# A nanobody against the bacterial ribonuclease P protein

The target is the protein component of bacterial ribonuclease P: MAAQARGRRLSTPHFGLTLAPRPVGSPRLGLVVSRRLGKAVRRNRVKRLLREYFRRHRALLPPADIIIVARKGAAALSYGEVQAELNRLLLPRARSGEGEKT

The starting nanobody is: QVQLVESGGGLVQAGGSLRLSCAASGSISRRNVRGWYRQAPGKERELVAAINSGGDTYYADSVKGRFTISRDNAKNTVYLQMNSLKPEDTAVYYCNFVNWLYFESDIPYKQYWGKGTPVTVSS

In silico complex, binder last:
Amino acid sequence: MAAQARGRRLSTPHFGLTLAPRPVGSPRLGLVVSRRLGKAVRRNRVKRLLREYFRRHRALLPPADIIIVARKGAAALSYGEVQAELNRLLLPRARSGEGEKT
Amino acid sequence: QVQLVESGGGLVQAGGSLRLSCAASGSISRRNVRGWYRQAPGKERELVAAINSGGDTYYADSVKGRFTISRDNAKNTVYLQMNSLKPEDTAVYYCNFVNWLYFESDIPYKQYWGKGTPVTVSS
């Protein structure tokens, strides 16, 4: 029997995510970027990429507190790679839903 | 449960403007995202613009500065004002509503699509 949990734990190759639903309002972002990921310049770059992703996609994200933990290798990603990983997990699929053929 | 009716598409010369409308009927959650996608022949459907219940907006890079999304909550309607149209904007435009569902399990959603309204931008 899988345990039911409030708040969802999700992951991608380079990020761990925890989503806790909010009763109302816009999503909120929290970041965890460990010193283990590298020097401050690299960690700050990861933070900037994640904040930029959030800023650009806030209208599309689940109405939740979204905590993103950067995992090994995250500091090497481009913005486009960050966006691709997070979109697959956080956004509704563009081709599914009611009204489509099949 | 939700029906979406688009209007406002048509043929327009490059540089022109169109205003798309999409009226929704049925049960709409307070946690919704309203948006516009488009699909050109032979291409995948792409998100153009969106607005959530909190008023946050999203625009694809290709339309920023030219398109404006807005809403009228009393009429359950979303609008897309399209200015400075280019031939590359030619596509079928689809209205999309996402209702974020509630807490009993996770953050599920239900998604609804209109039938689409064609937009042709001639050079």

The nanobody's CDR3 lies across target prolines P21, P62, P63 and P92. CDR2 meets the helical target residues H57 to L60, and CDR1 reaches target R22 and P23. Numbering is sequential along each chain, not by an antibody scheme. Every structure and binding outcome here is computed, and none is measured.

## The CDR3 core

The first mutant combines A50→V, V98→S, I107→L and Y112→I, and the predicted effect is very unfavorable for binding. Originally, V98 rests on target P92 and I107 on target P21 and P62, while A50 and Y112 contribute little contact. The mutant has no reliable pose. Polar serine may suit a proline ring poorly, but the replacements cannot be separated.

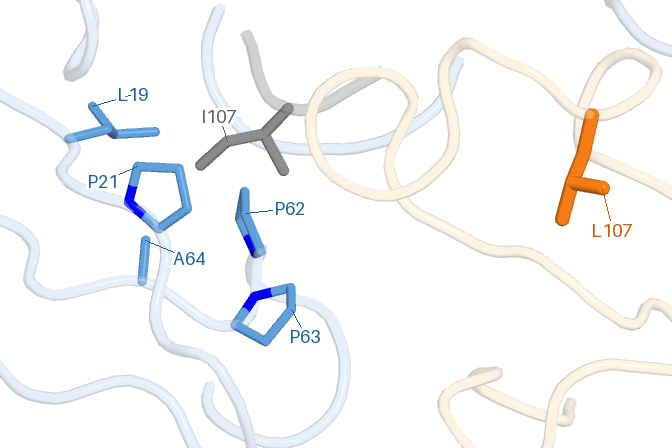
I107→L, overlaid on the earlier pose near target P21, P62 and P63, with the old side chain gray, the new one orange and target residues blue. Here and below, any dashes link polar atoms that lie close in one sampled model; only those that persist from model to model count as bonds in the text.

Relative to the starting design, N52→M, D56→I, W100→L and S105→D make the predicted interaction much weaker. No dependable pose emerges. W100 had covered target L61, P62, P63 and P92, a span leucine probably cannot match. Isoleucine also cannot reproduce D56's salt bridge to target R58 or its hydrogen bond to target S26.

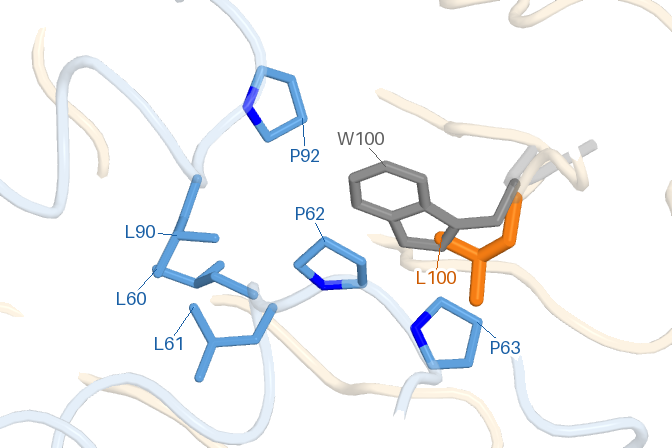
W100→L, overlaid on the earlier pose near target L61, P62, P63 and P92.

## CDR1 and the flanking contacts

For R31→F, V33→Y, V98→F and S105→G, predicted binding is lower. R31 had hydrogen-bonded to the backbone of target R22 and P23. Phenylalanine has no side-chain donor and makes no lasting contact. F98 still meets target P92, Y33 and G105 only graze the surface, and binder D106 loses its salt bridge to target R8. The missing polar contacts plausibly explain the decline.

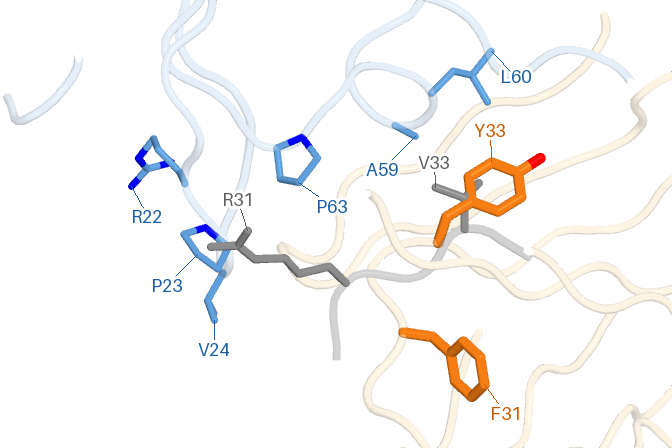
R31→F and V33→Y, with target R22, P23, A59 and L60.

Together, N52→L, Y102→A and Y109→N are predicted to destabilize the complex severely. Beforehand, N52 sits against target A59, Y109 lies on target P92, and Y102 brushes target P23. The mutant's placement is uncertain, though removing two aromatic rings may leave too little surface against the prolines.

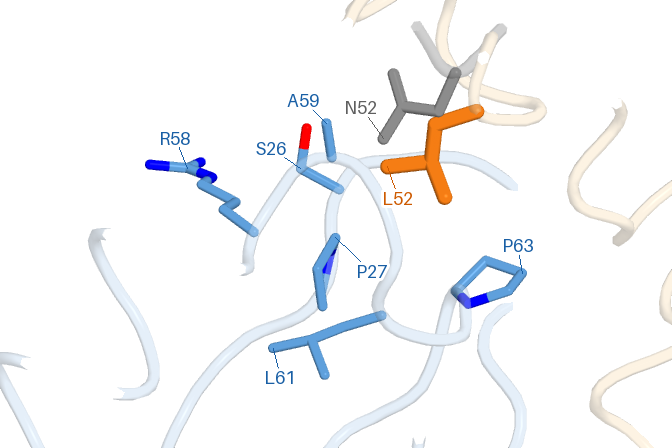
N52→L, with target R58, A59 and L61.

The next mutant carries R31→D, D56→Q and Y109→V, with an unfavorable predicted effect on binding. D31 and V109 lose their predecessors' target contacts. Neutral Q56 stays against target R58 and A59 but lacks the salt bridge and the hydrogen bond to target S26. The nanobody shifts, and its new contacts apparently fail to compensate.

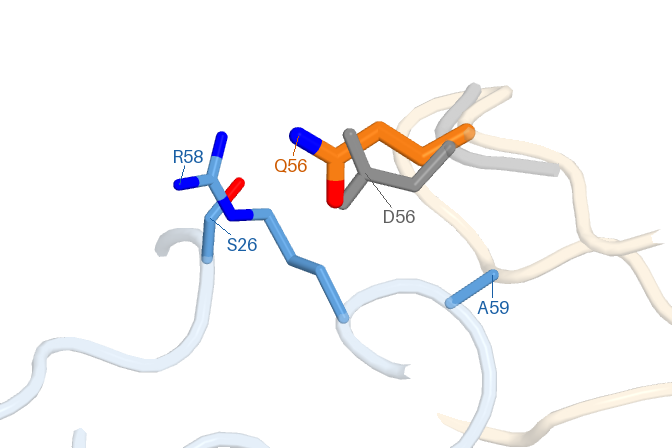
D56→Q, with target S26, R58 and A59.

## CDR2 and the rim of the interface

Against the best design so far, still the starting one, D56→W, T57→F, V98→Q and F103→I make the modelled interaction much weaker. No convincing pose remains. Two large rings might crowd the target helix around R58 and A59, while the CDR3 replacements alter the side chains resting on target P92 and P21.

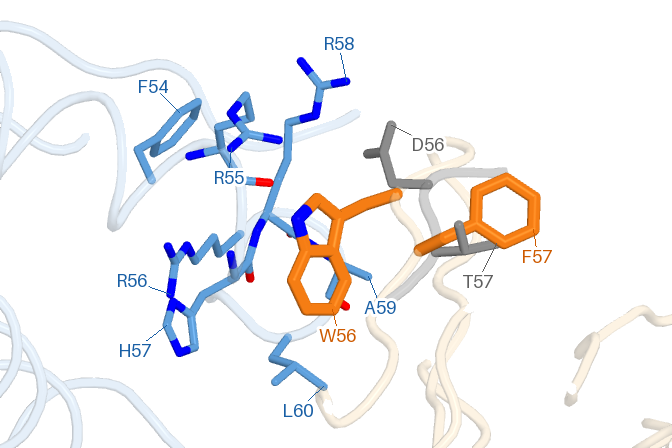
D56→W and T57→F, overlaid on the earlier pose near target R58, A59 and L60.

For Y112→M alone, predicted binding is essentially steady. Neither side chain holds a contact with the target, which probably explains the tolerance at this CDR3 position. The replacement is not kept.

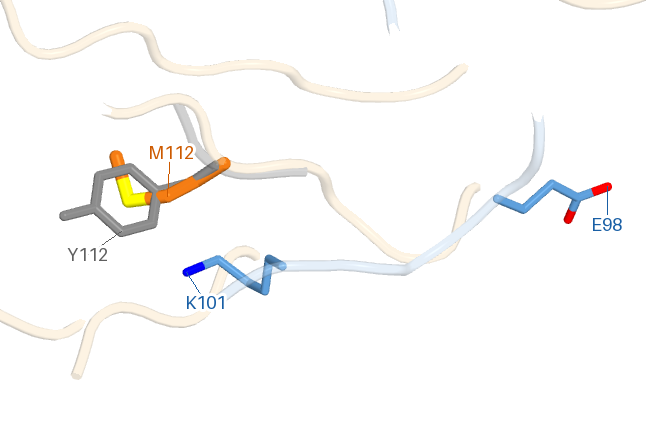
Y112→M, with target E98 and K101.

Combining N52→S, D56→G and Y58→L is expected to destabilize the complex greatly. All three shrink CDR2 side chains that meet the target helix, including Y58, which lies on target H57 and L60. The resulting pose is unreliable, so lost helix coverage is only a likely explanation.

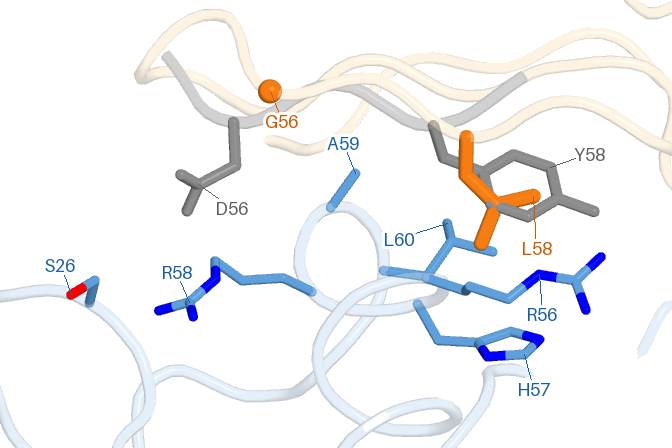
Y58→L and D56→G, with target S26 and H57 to L60.

With N52→L, F103→P and I107→V, the computed effect on binding is strongly unfavorable. F103 and I107 had both leaned on target P21, and the mutant cannot be placed with confidence. Valine has less reach than isoleucine, and proline could bend CDR3 out of shape.

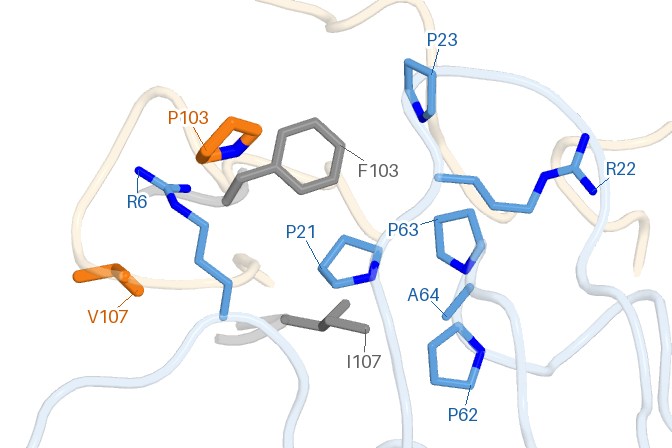
F103→P and I107→V, overlaid on the earlier pose near target P21, P62 and P63.

Compared with the starting design, N52→D, Y102→V, S105→H and Y112→Q make the predicted interaction far weaker, again without a trustworthy pose. Of the original residues, only N52 makes firm contact, with target A59. The contacts do not explain so large a loss.

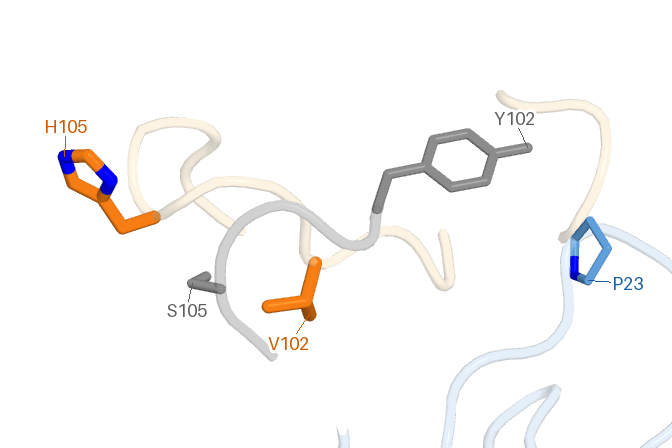
Y102→V and S105→H, overlaid on the earlier pose near target P23.

## The target's P21–P23 segment and the base of CDR3

For R31→N, T57→I and Y102→F, predicted binding is higher. Where Y102 only brushed target P23, F102 settles against target P21, R22 and P23. Dropping the hydroxyl may let the ring sit closer to this proline-rich surface. N31 preserves the hydrogen bond to target P23's backbone, though not to R22's, and I57 still only skims target A59. No replacement is isolated, but all three carry forward in the best design so far.

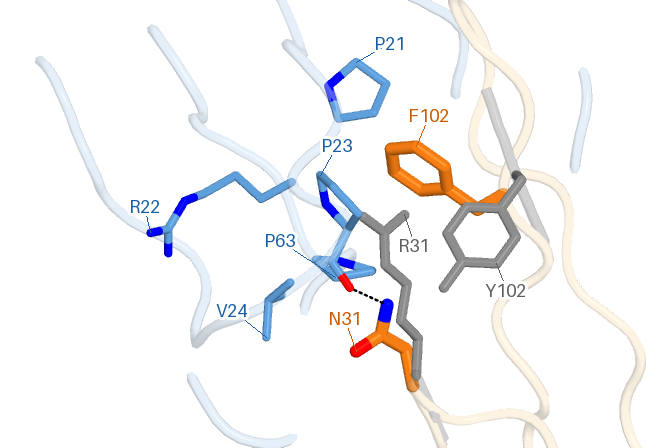
R31→N and Y102→F, with target P21, R22, P23 and P63.

Adding N52→V, G54→Y, K110→R and Q111→Y is predicted to destabilize the complex sharply. There is no credible pose to inspect. Q111 had hydrogen-bonded to target R93's backbone, a geometry tyrosine is unlikely to copy. Replacing G54, near target S26, could also strain the CDR2 turn.

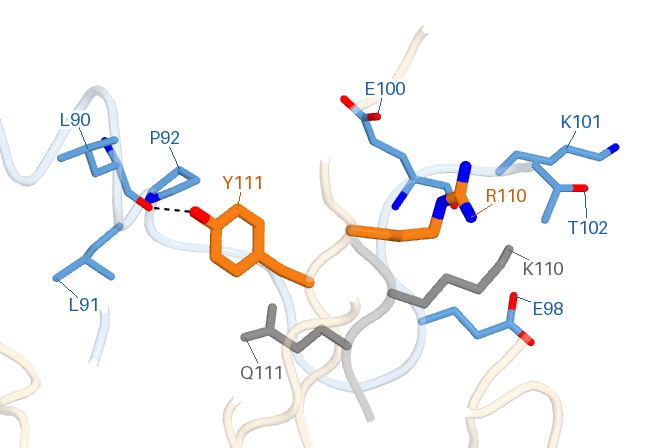
Q111→Y and K110→R, with target P92, E98 and E100.

The mutant with N31→W, I107→L and Q111→H is predicted to be about neutral for binding. In a shifted pose, W31 lies on target P21 and P63 and hydrogen-bonds to target R22's backbone. L107 leaves the prolines, and H111 trades the bond to target R93 for packing against target P92. Gains and losses seem to cancel, and none of these replacements is kept.

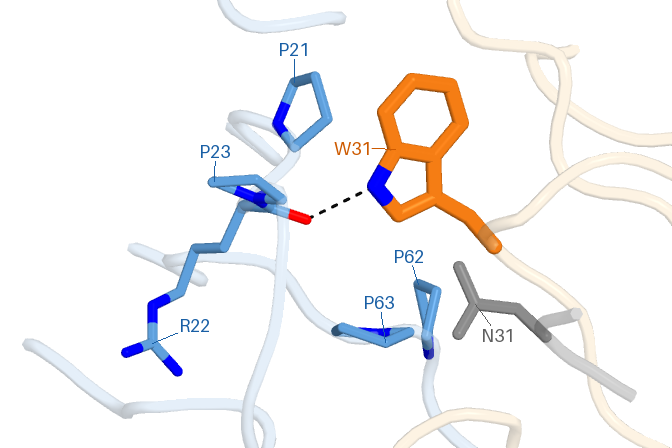
N31→W, with target P21, R22 and P63.

## The outer face of CDR3 and the central patch

Relative to the best design so far, P108→V makes the predicted interaction stronger, and it is kept. P108 has no stable target contact, V108 merely grazes target Q4, and binder F102 actually loses touch with target R22. Contacts therefore explain little. Releasing proline's backbone constraint may let CDR3 settle more comfortably.

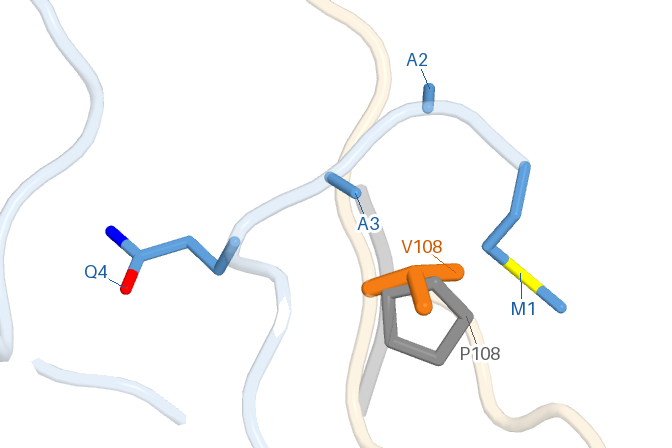
P108→V, with target M1 to Q4.

For R34→M, Y58→W, E104→G and V108→R, computed binding is higher, and all four carry forward. W58 covers target H57 and L60 as tyrosine did, perhaps more fully with its larger ring. G104 now skims target P21, while M34 and R108 make no lasting contact. The credit cannot be divided, but valine itself appears unnecessary at position 108.

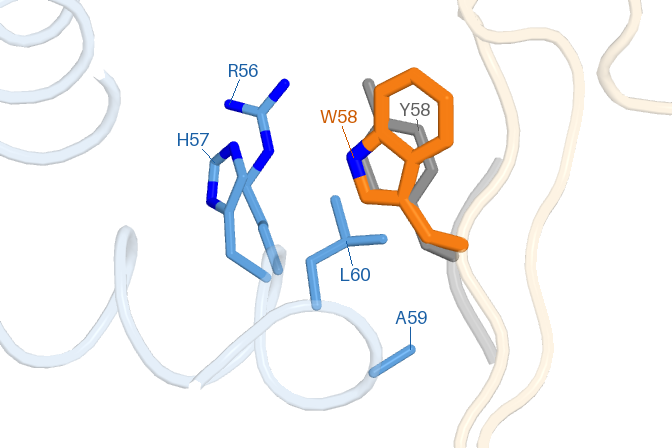
Y58→W, with target H57, A59 and L60.

Together, F102→W, G104→R, I107→Y and K110→W are predicted to destabilize the complex. W102 retains target P21 but loses F102's contacts with target P23 and P63, and R104 makes no stable contact. Y107 adds hydrogen bonds, and W110 reaches target A2 and A3 as the pose shifts. Contacts with that possibly flexible N-terminus may be a poor exchange for F102's fit.

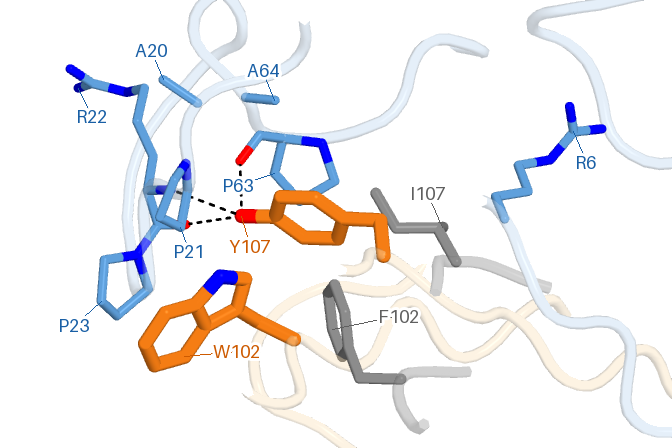
I107→Y and F102→W, with target R6, P21, P23 and P63.

On its own, W100→L has a very unfavorable predicted effect on binding. Tryptophan spans target L61, P62, P63 and P92, whereas leucine reaches only P63. Binder I107 also loses target P63 and A64, and binder Y109 loses its hydrogen bond to target R93's backbone. The broad indole seems both to fill the patch and to hold its neighbors in place. This replacement may also account for much of the second mutant's loss.

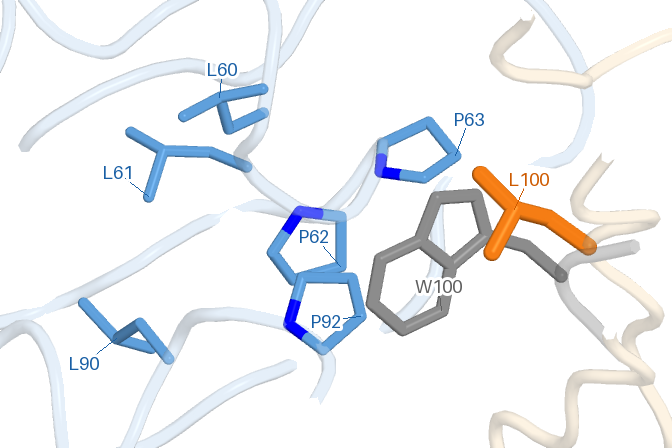
W100→L, with target L61, P62, P63 and P92.

Against the best design so far, N52→E makes the modelled interaction neither clearly stronger nor weaker, so N52 stays. Both residues rest on target A59, and glutamate forms no salt bridge with nearby target R58. Earlier mutants altering position 52 fare badly, but each has other replacements, so they do not show that asparagine is required.

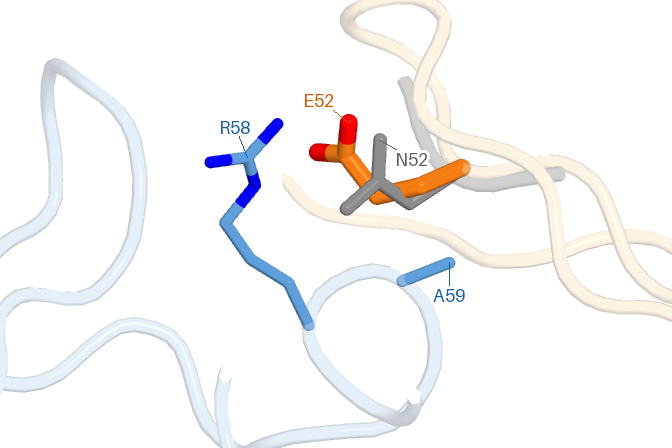
N52→E, with target R58 and A59.

## The whole interface

The best design overall carries R31→N, R34→M, T57→I, Y58→W, Y102→F, E104→G and P108→R. It has a confidently modelled interface and is predicted to bind far better than the starting nanobody.

Its sequence is: QVQLVESGGGLVQAGGSLRLSCAASGSISRNNVMGWYRQAPGKERELVAAINSGGDIWYADSVKGRFTISRDNAKNTVYLQMNSLKPEDTAVYYCNFVNWLFFGSDIRYKQYWGKGTPVTVSS

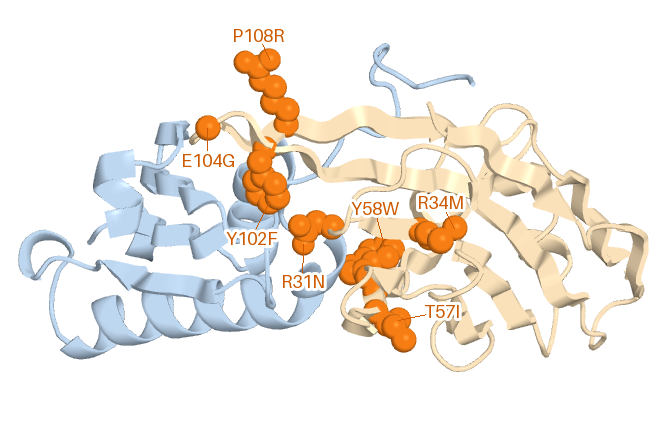
The final complex, with the target pale blue, the binder pale orange and side chains differing from the start as orange spheres.

The predictions favor broad, nonpolar side chains on this target's prolines. The clearest case is binder W100, over target L61, P62, P63 and P92. Around it, the favored design places F102 and I107 on target P21 and P63, and V98 and Y109 on target P92. An aromatic residue at binder position 58 covers target H57 and L60, with framework L47 alongside, while framework Y37 and W113 meet target A94.

At the edges, the models favor hydrogen bonds to the target backbone, from binder N31 to P23, S105 to R6, and Y109 and Q111 to R93. Binder D56 remains against target R58 and A59, although the final model lacks its original salt bridge. Binder position 108 does better without proline, and positions 52 and 112 each tolerate the replacement tested alone.

Above all, the predictions argue against shrinking W100. Less certainly, because the evidence comes from combined replacements, they discourage trimming the CDR2 side chains on the helix, removing the side-chain hydrogen-bond donor at position 31, and adding bulk to CDR3 that shifts it toward the target's N-terminus.